# Nanobody replacements at the strands of a bacterial ACT domain

## The starting interface

The target is an ACT domain-containing protein from Bradyrhizobium sp. AS23.2, and the binder is a 125-residue nanobody. All structures and binding changes described here are computed, not measured.

Target sequence: MADKELELNGAVANAIDGAVRLLGDIERFGLRLASLRLQASEGAAAEIFVSLAVPADCDPEQLRSRFARHCAVLSLRLDRVALQ

Starting nanobody: QVQLVESGGGLVQTGGSLRLSCAASGRTSSIYAIGWFRQAPGKEREFVSSIYWDADVAFYANSVKGRFTISRDNAKNTVYLQMNSLKAEDTAVYYCAALLSRRGSVFDPSNYDYWGQGTQVTVSS

Numbering runs sequentially along each chain, not by an antibody scheme. The nanobody lies across the target's strands and an adjoining loop. Tyr32 of CDR1 rests against target Arg77, while Tyr52, Val57 and Phe59 of CDR2 cover target Ala11, Leu74, Ser75 and Ala45 to Glu47. CDR3 reaches target Glu7, Asn9, Arg37, Gln39 and Glu47, and the framework touches the loop at target Glu42 and Gly43. Each variant is compared with the template, the best design up to that point.

## CDR contacts across the strands

The effect of Ala55 to Glu, Ser105 to Thr and Phe107 to Arg together is predicted to be stronger binding. Ala55 only grazes the target, whereas Glu55 hydrogen-bonds to target Ser75 and forms a salt bridge with target Arg77. Thr105 preserves a hydrogen bond to target Glu47, and Arg107 trades aromatic packing for a hydrogen bond to target Ser41. The added polar pairings plausibly help, though their contributions cannot be separated. This variant becomes the template.

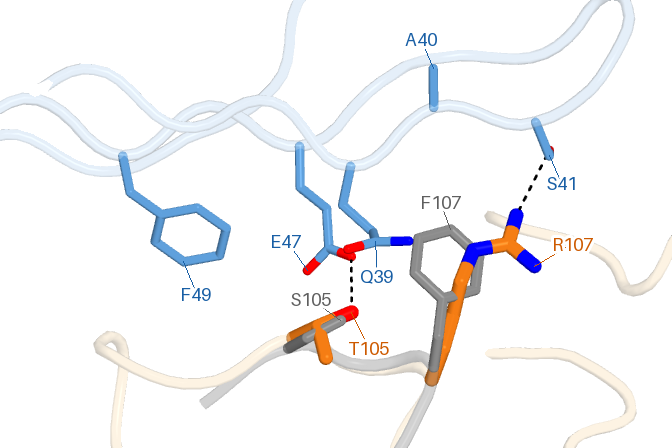
Phe107 to Arg and Ser105 to Thr near target Gln39, Ser41 and Glu47, with old side chains gray, new ones orange and target residues blue. These views use one predicted model apiece and draw its polar contacts as dashes; the text goes by what most predictions agree on, which may be fewer bonds.

In terms of predicted binding, Tyr32 to Asp with Arg103 to Ala improves on the template. Asp32 turns a marginal contact with target Arg77 into a salt bridge. Ala103 gives up salt bridges to target Glu7 and Asp79, but also removes a positive charge from beside target Arg80. Better charge matching may outweigh the lost contacts, and both replacements are carried forward.

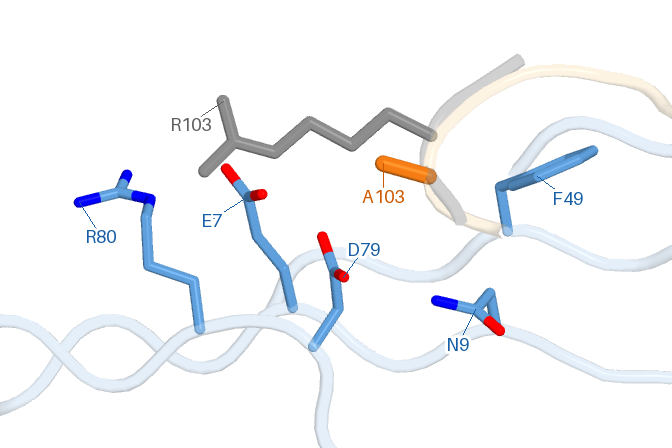
Arg103 to Ala near target Glu7, Asp79 and Arg80.

Introduced into the template, Val57 to Gly and Arg102 to Trp produce a large predicted loss in binding. The variant cannot be placed reliably on the target, so its contacts are unknown. In the template, Val57 sits lightly by target Leu74, and Arg102 hydrogen-bonds to target Asn9 and Ser75, an arrangement that tryptophan is unlikely to reproduce.

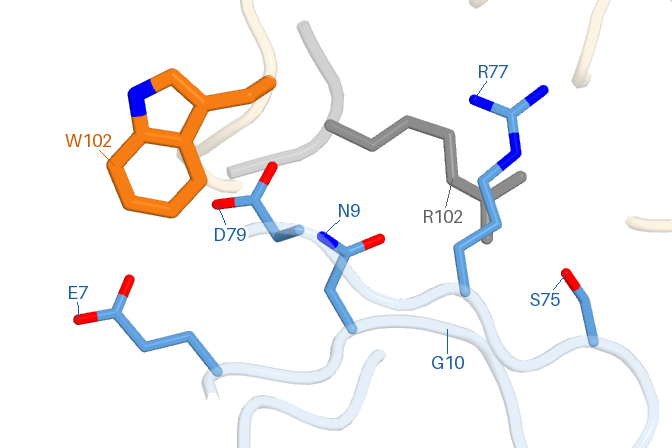
Arg102 to Trp, laid onto the template's pose, near target Asn9, Ser75 and Arg77.

In this binder, Thr105 to Gly in CDR3 is expected to boost binding. The hydrogen bond to target Glu47 disappears, leaving only faint contact there, while the backbone of framework Tyr60 gains one to target Ser41. The local contacts do not explain the gain, although glycine may let the loop settle more easily. Gly105 joins the template.

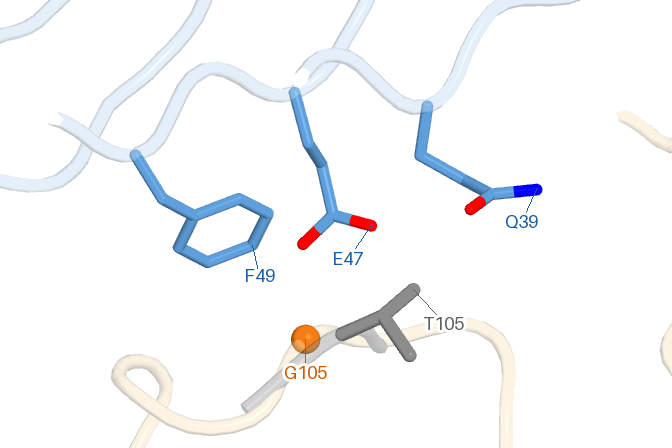
Thr105 to Gly near target Gln39, Glu47 and Phe49.

## CDR2 and the surface around target Ser75

With Asp32 to Leu, Glu55 to Pro and Gly105 to Thr, the modelled interaction suffers badly. No dependable binding mode emerges. Leucine cannot form the salt bridge to target Arg77, proline cannot supply the side-chain hydrogen bond to target Ser75, and threonine reverses the preceding gain. Any of these could contribute.

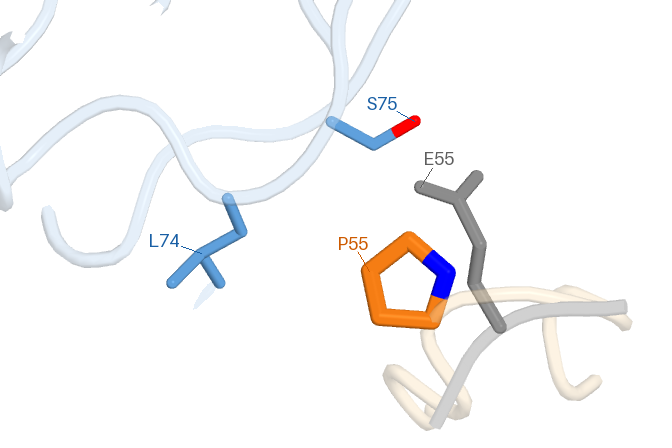
Glu55 to Pro near target Leu74 and Ser75.

The predicted effect of Glu55 to Tyr alone is much weaker binding. Again the placement is uncertain. Glu55 hydrogen-bonds to target Ser75, but the starting design docks with alanine here, so losing that bond is probably not the whole cause. The aromatic ring may be too bulky for the site.

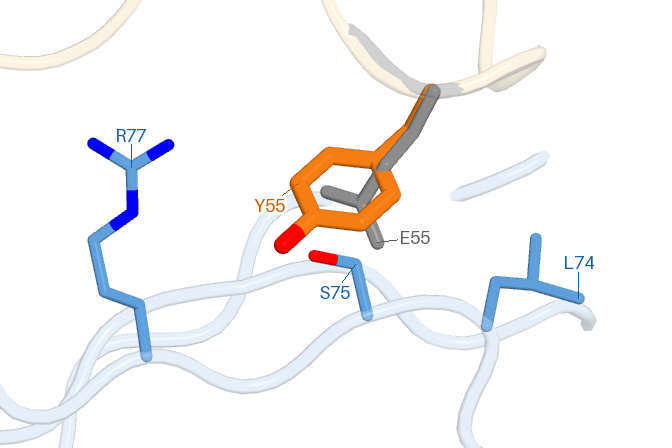
Glu55 to Tyr, laid onto the template's pose, near target Leu74, Ser75 and Arg77.

In predicted binding, the combination of Asp54 to Glu, Val57 to Ile and Arg102 to Gln is a step backward. The longer Glu54 loses the salt bridge that Asp54 makes with target Arg77, although Glu55 gains one. Ile57 adds contact with target Ala11. Gln102 removes a like-charge pairing and hydrogen-bonds to target Arg77, but no longer to target Ser75. Similar side chains and relief of repulsion thus bring no net benefit in this combination.

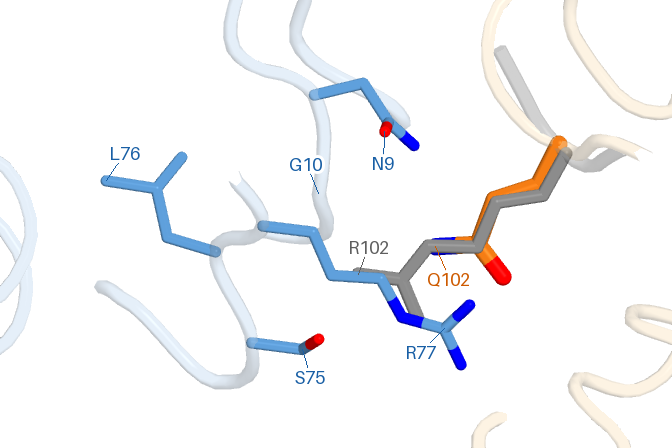
Arg102 to Gln near target Asn9, Ser75 and Arg77.

## Contacts around target Glu47

Introducing Val57 to His, Gly105 to His and Val106 to Pro produces a steep computed loss in binding. The complex has no well-defined arrangement. Histidine adds polar bulk both beside target Leu74 and where glycine is favored over threonine. Proline lacks a backbone NH and could disrupt the main-chain hydrogen bond between Val106 and target Glu47.

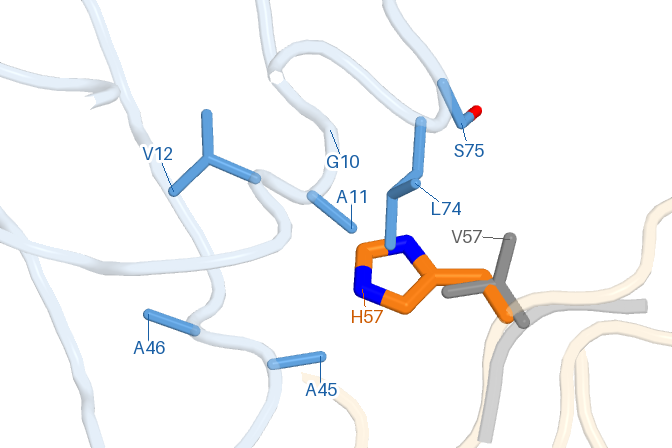
Val57 to His, laid onto the template's pose, near target Ala11, Leu74 and Ser75.

In this binder, Val106 to Thr is predicted to leave binding about the same. Threonine has nearly the shape of valine, keeps the backbone bond and packing with target Glu47, and adds a side-chain hydrogen bond to it. The cost of removing water from the polar groups may offset that addition. The template retains Val106.

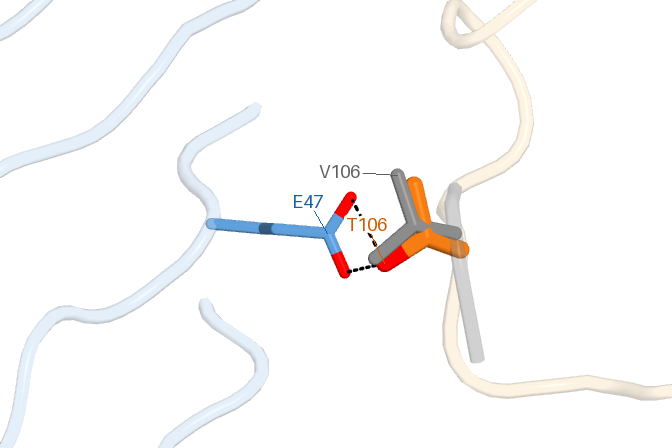
Val106 to Thr beside target Glu47.

The predicted interaction of the Phe59 to Trp variant suffers greatly. Phe59 lies against target Ala11, Ala45 and Glu47. Trp59 still touches Ala11 and Glu47 and hydrogen-bonds to the Ala45 backbone, but binder Val57 loses target Leu74, and binder Tyr60 and Asn62 lose their bonds to the target loop. The larger ring appears to displace its neighbors.

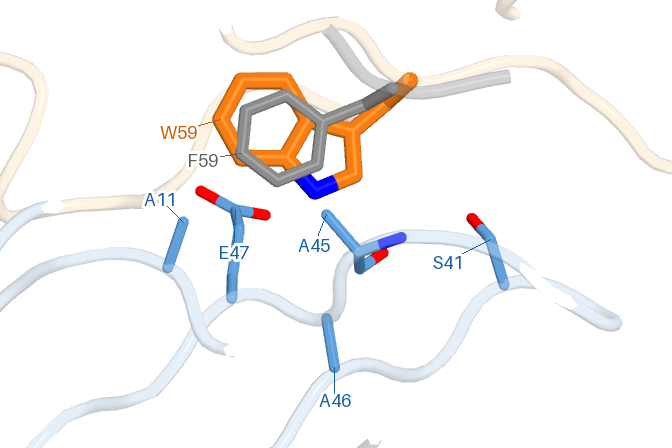
Phe59 to Trp near target Ala11, Ala45 and Glu47.

## The loop and strand faces of the site

The computed effect of Asp32 to Asn, Ala103 to Gly and Arg107 to Phe is far weaker binding. The salt bridge to target Arg77 becomes a neutral hydrogen bond, and Gly103 exchanges packing against target Asp79 for backbone bonds to it and to target Arg37. Phe107 contacts target Gln39 and Glu47 but cannot hydrogen-bond to target Ser41. Binder Arg102 also loses its bond to target Ser75.

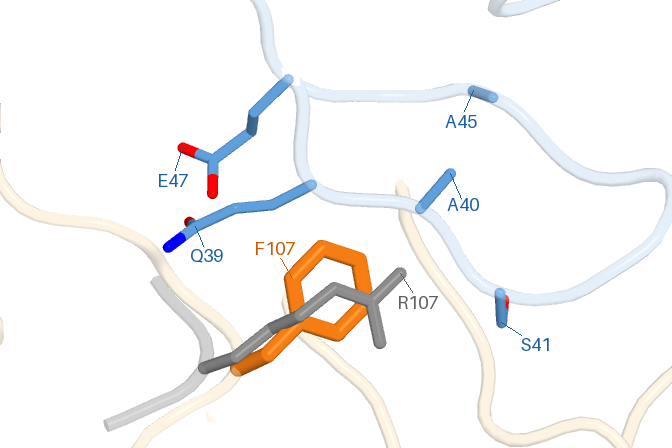
Arg107 to Phe near target Gln39, Ser41 and Glu47.

In terms of modelled binding, Phe59 to Thr falls far behind the template. No credible docked position is found. Threonine is probably too small to span target Ala11, Ala45 and Glu47. Together with the tryptophan result, this suggests a patch that closely suits phenylalanine.

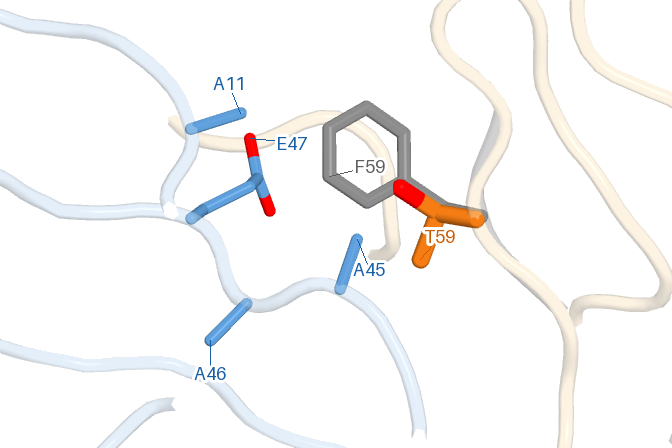
Phe59 to Thr, laid onto the template's pose, near target Ala11, Ala45 and Glu47.

Placed in the template, Val57 to Gln and Arg107 to Ser produce a major expected loss in binding. The variant's orientation is unresolved. Glutamine puts a polar group beside the hydrophobic target Leu74, and serine may be too short to reach target Gln39 and Ser41 as Arg107 does. Neither replacement can be blamed individually.

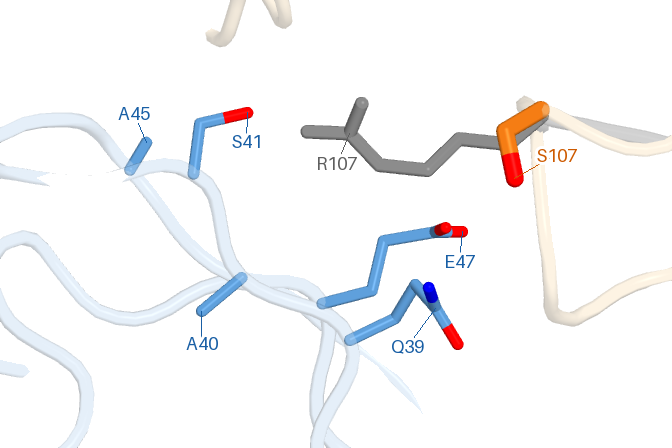
Arg107 to Ser, laid onto the template's pose, near target Gln39 and Ser41.

## The region around target Arg77

In this binder, Asp32 to Asn with Ala103 to Gly sharply reduces predicted binding. The earlier loss with this pair therefore does not require Phe107. Asn32 again only hydrogen-bonds to target Arg77, and Gly103 bonds through its backbone to target Asp79. Although Glu55 gains a salt bridge to Arg77, Val57 parts from target Leu74 and Arg102 loses its bond to target Ser75. The missing charge, a looser CDR3, or both may be responsible.

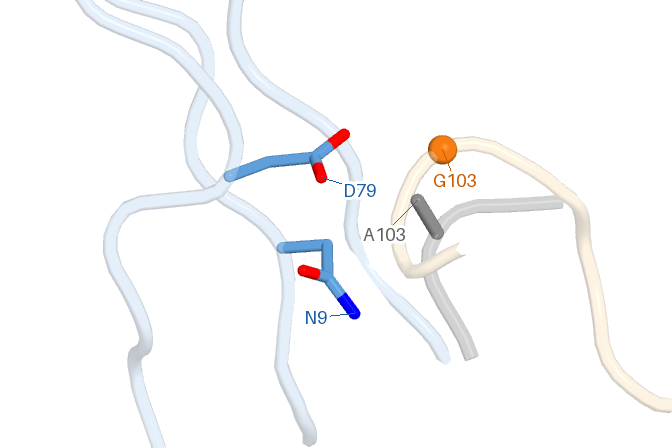
Ala103 to Gly near target Asn9 and Asp79.

With Arg102 to Trp alone, the computed interaction suffers severely. Trp102 stays against target Arg77 and removes the like-charge pairing, and Glu55 gains a salt bridge there. However, the contact with target Asn9 and the hydrogen bond to target Ser75 are lost, which suggests that these outweigh the repulsion. This replacement could by itself account for the earlier loss alongside Gly57.

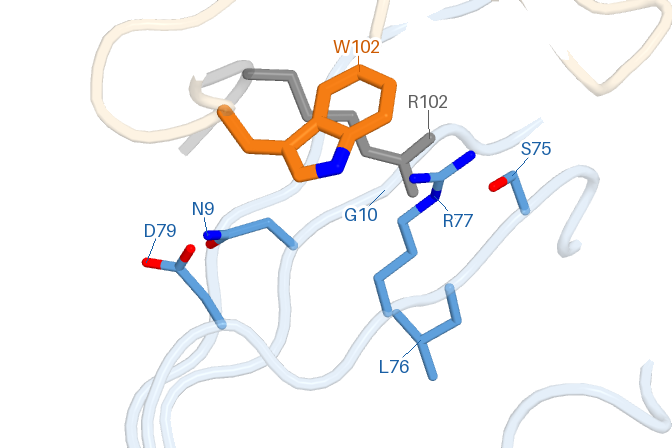
Arg102 to Trp near target Asn9, Ser75 and Arg77.

The expected effect of Tyr52 to Asp, Gly104 to Pro and Arg107 to Glu is much weaker binding. No trustworthy complex results. Asp52 removes a ring that rests on target Ser75, Pro104 stiffens CDR3 near target Arg37 and Phe49, and Glu107 reverses the charge beside target Gln39 and Ser41. Their separate effects are unknown.

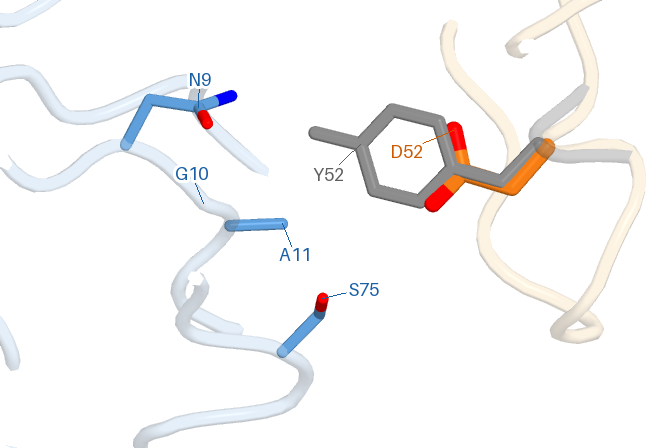
Tyr52 to Asp, laid onto the template's pose, near target Gly10, Ala11 and Ser75.

## The resulting interface

The best design is the template established by Thr105 to Gly. Relative to the start, it carries Tyr32 to Asp, Ala55 to Glu, Arg103 to Ala, Ser105 to Gly and Phe107 to Arg. Its predicted binding is far better, and its modelled interface is moderately confident.

Final nanobody: QVQLVESGGGLVQTGGSLRLSCAASGRTSSIDAIGWFRQAPGKEREFVSSIYWDEDVAFYANSVKGRFTISRDNAKNTVYLQMNSLKAEDTAVYYCAALLSRAGGVRDPSNYDYWGQGTQVTVSS

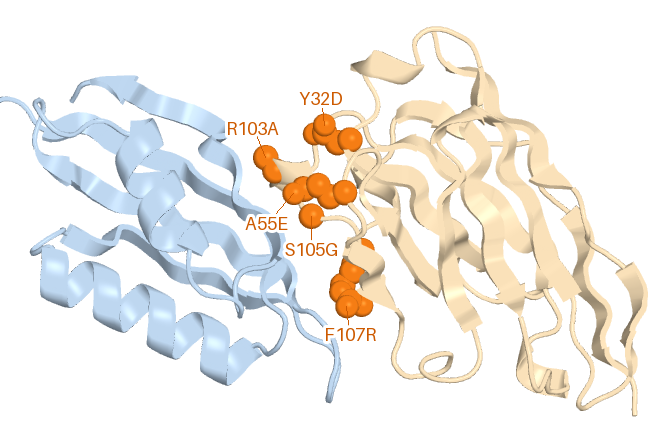
The whole final complex, with the target pale blue, the binder pale orange and side chains that differ from the start as orange spheres.

The predictions favor acidic side chains around target Arg77, supplied by binder Asp32 and Asp54, and hydrogen bonds to target Ser75 from Glu55 and Arg102. Among single replacements, the clearest preferences are phenylalanine at binder position 59, glutamate over tyrosine at 55, arginine over tryptophan at 102 and glycine over threonine at 105. Position 106 accepts valine or threonine, with its backbone bonded to target Glu47.

Support for Asp32, Tyr52, Asp54, Val57, Ala103 and Arg107 comes only from combined replacements. It points to a compact hydrophobic residue by target Leu74, an aromatic ring by Ser75, a small side chain by Asp79 and a long polar one reaching Gln39 and Ser41. The predictions disfavor bulky aromatics at binder positions 55 and 102, resizing Phe59, and combinations that introduce proline into the contact loops or strip the charge from Asp32. An added hydrogen bond is no guarantee of a predicted gain, particularly when neighboring contacts are lost.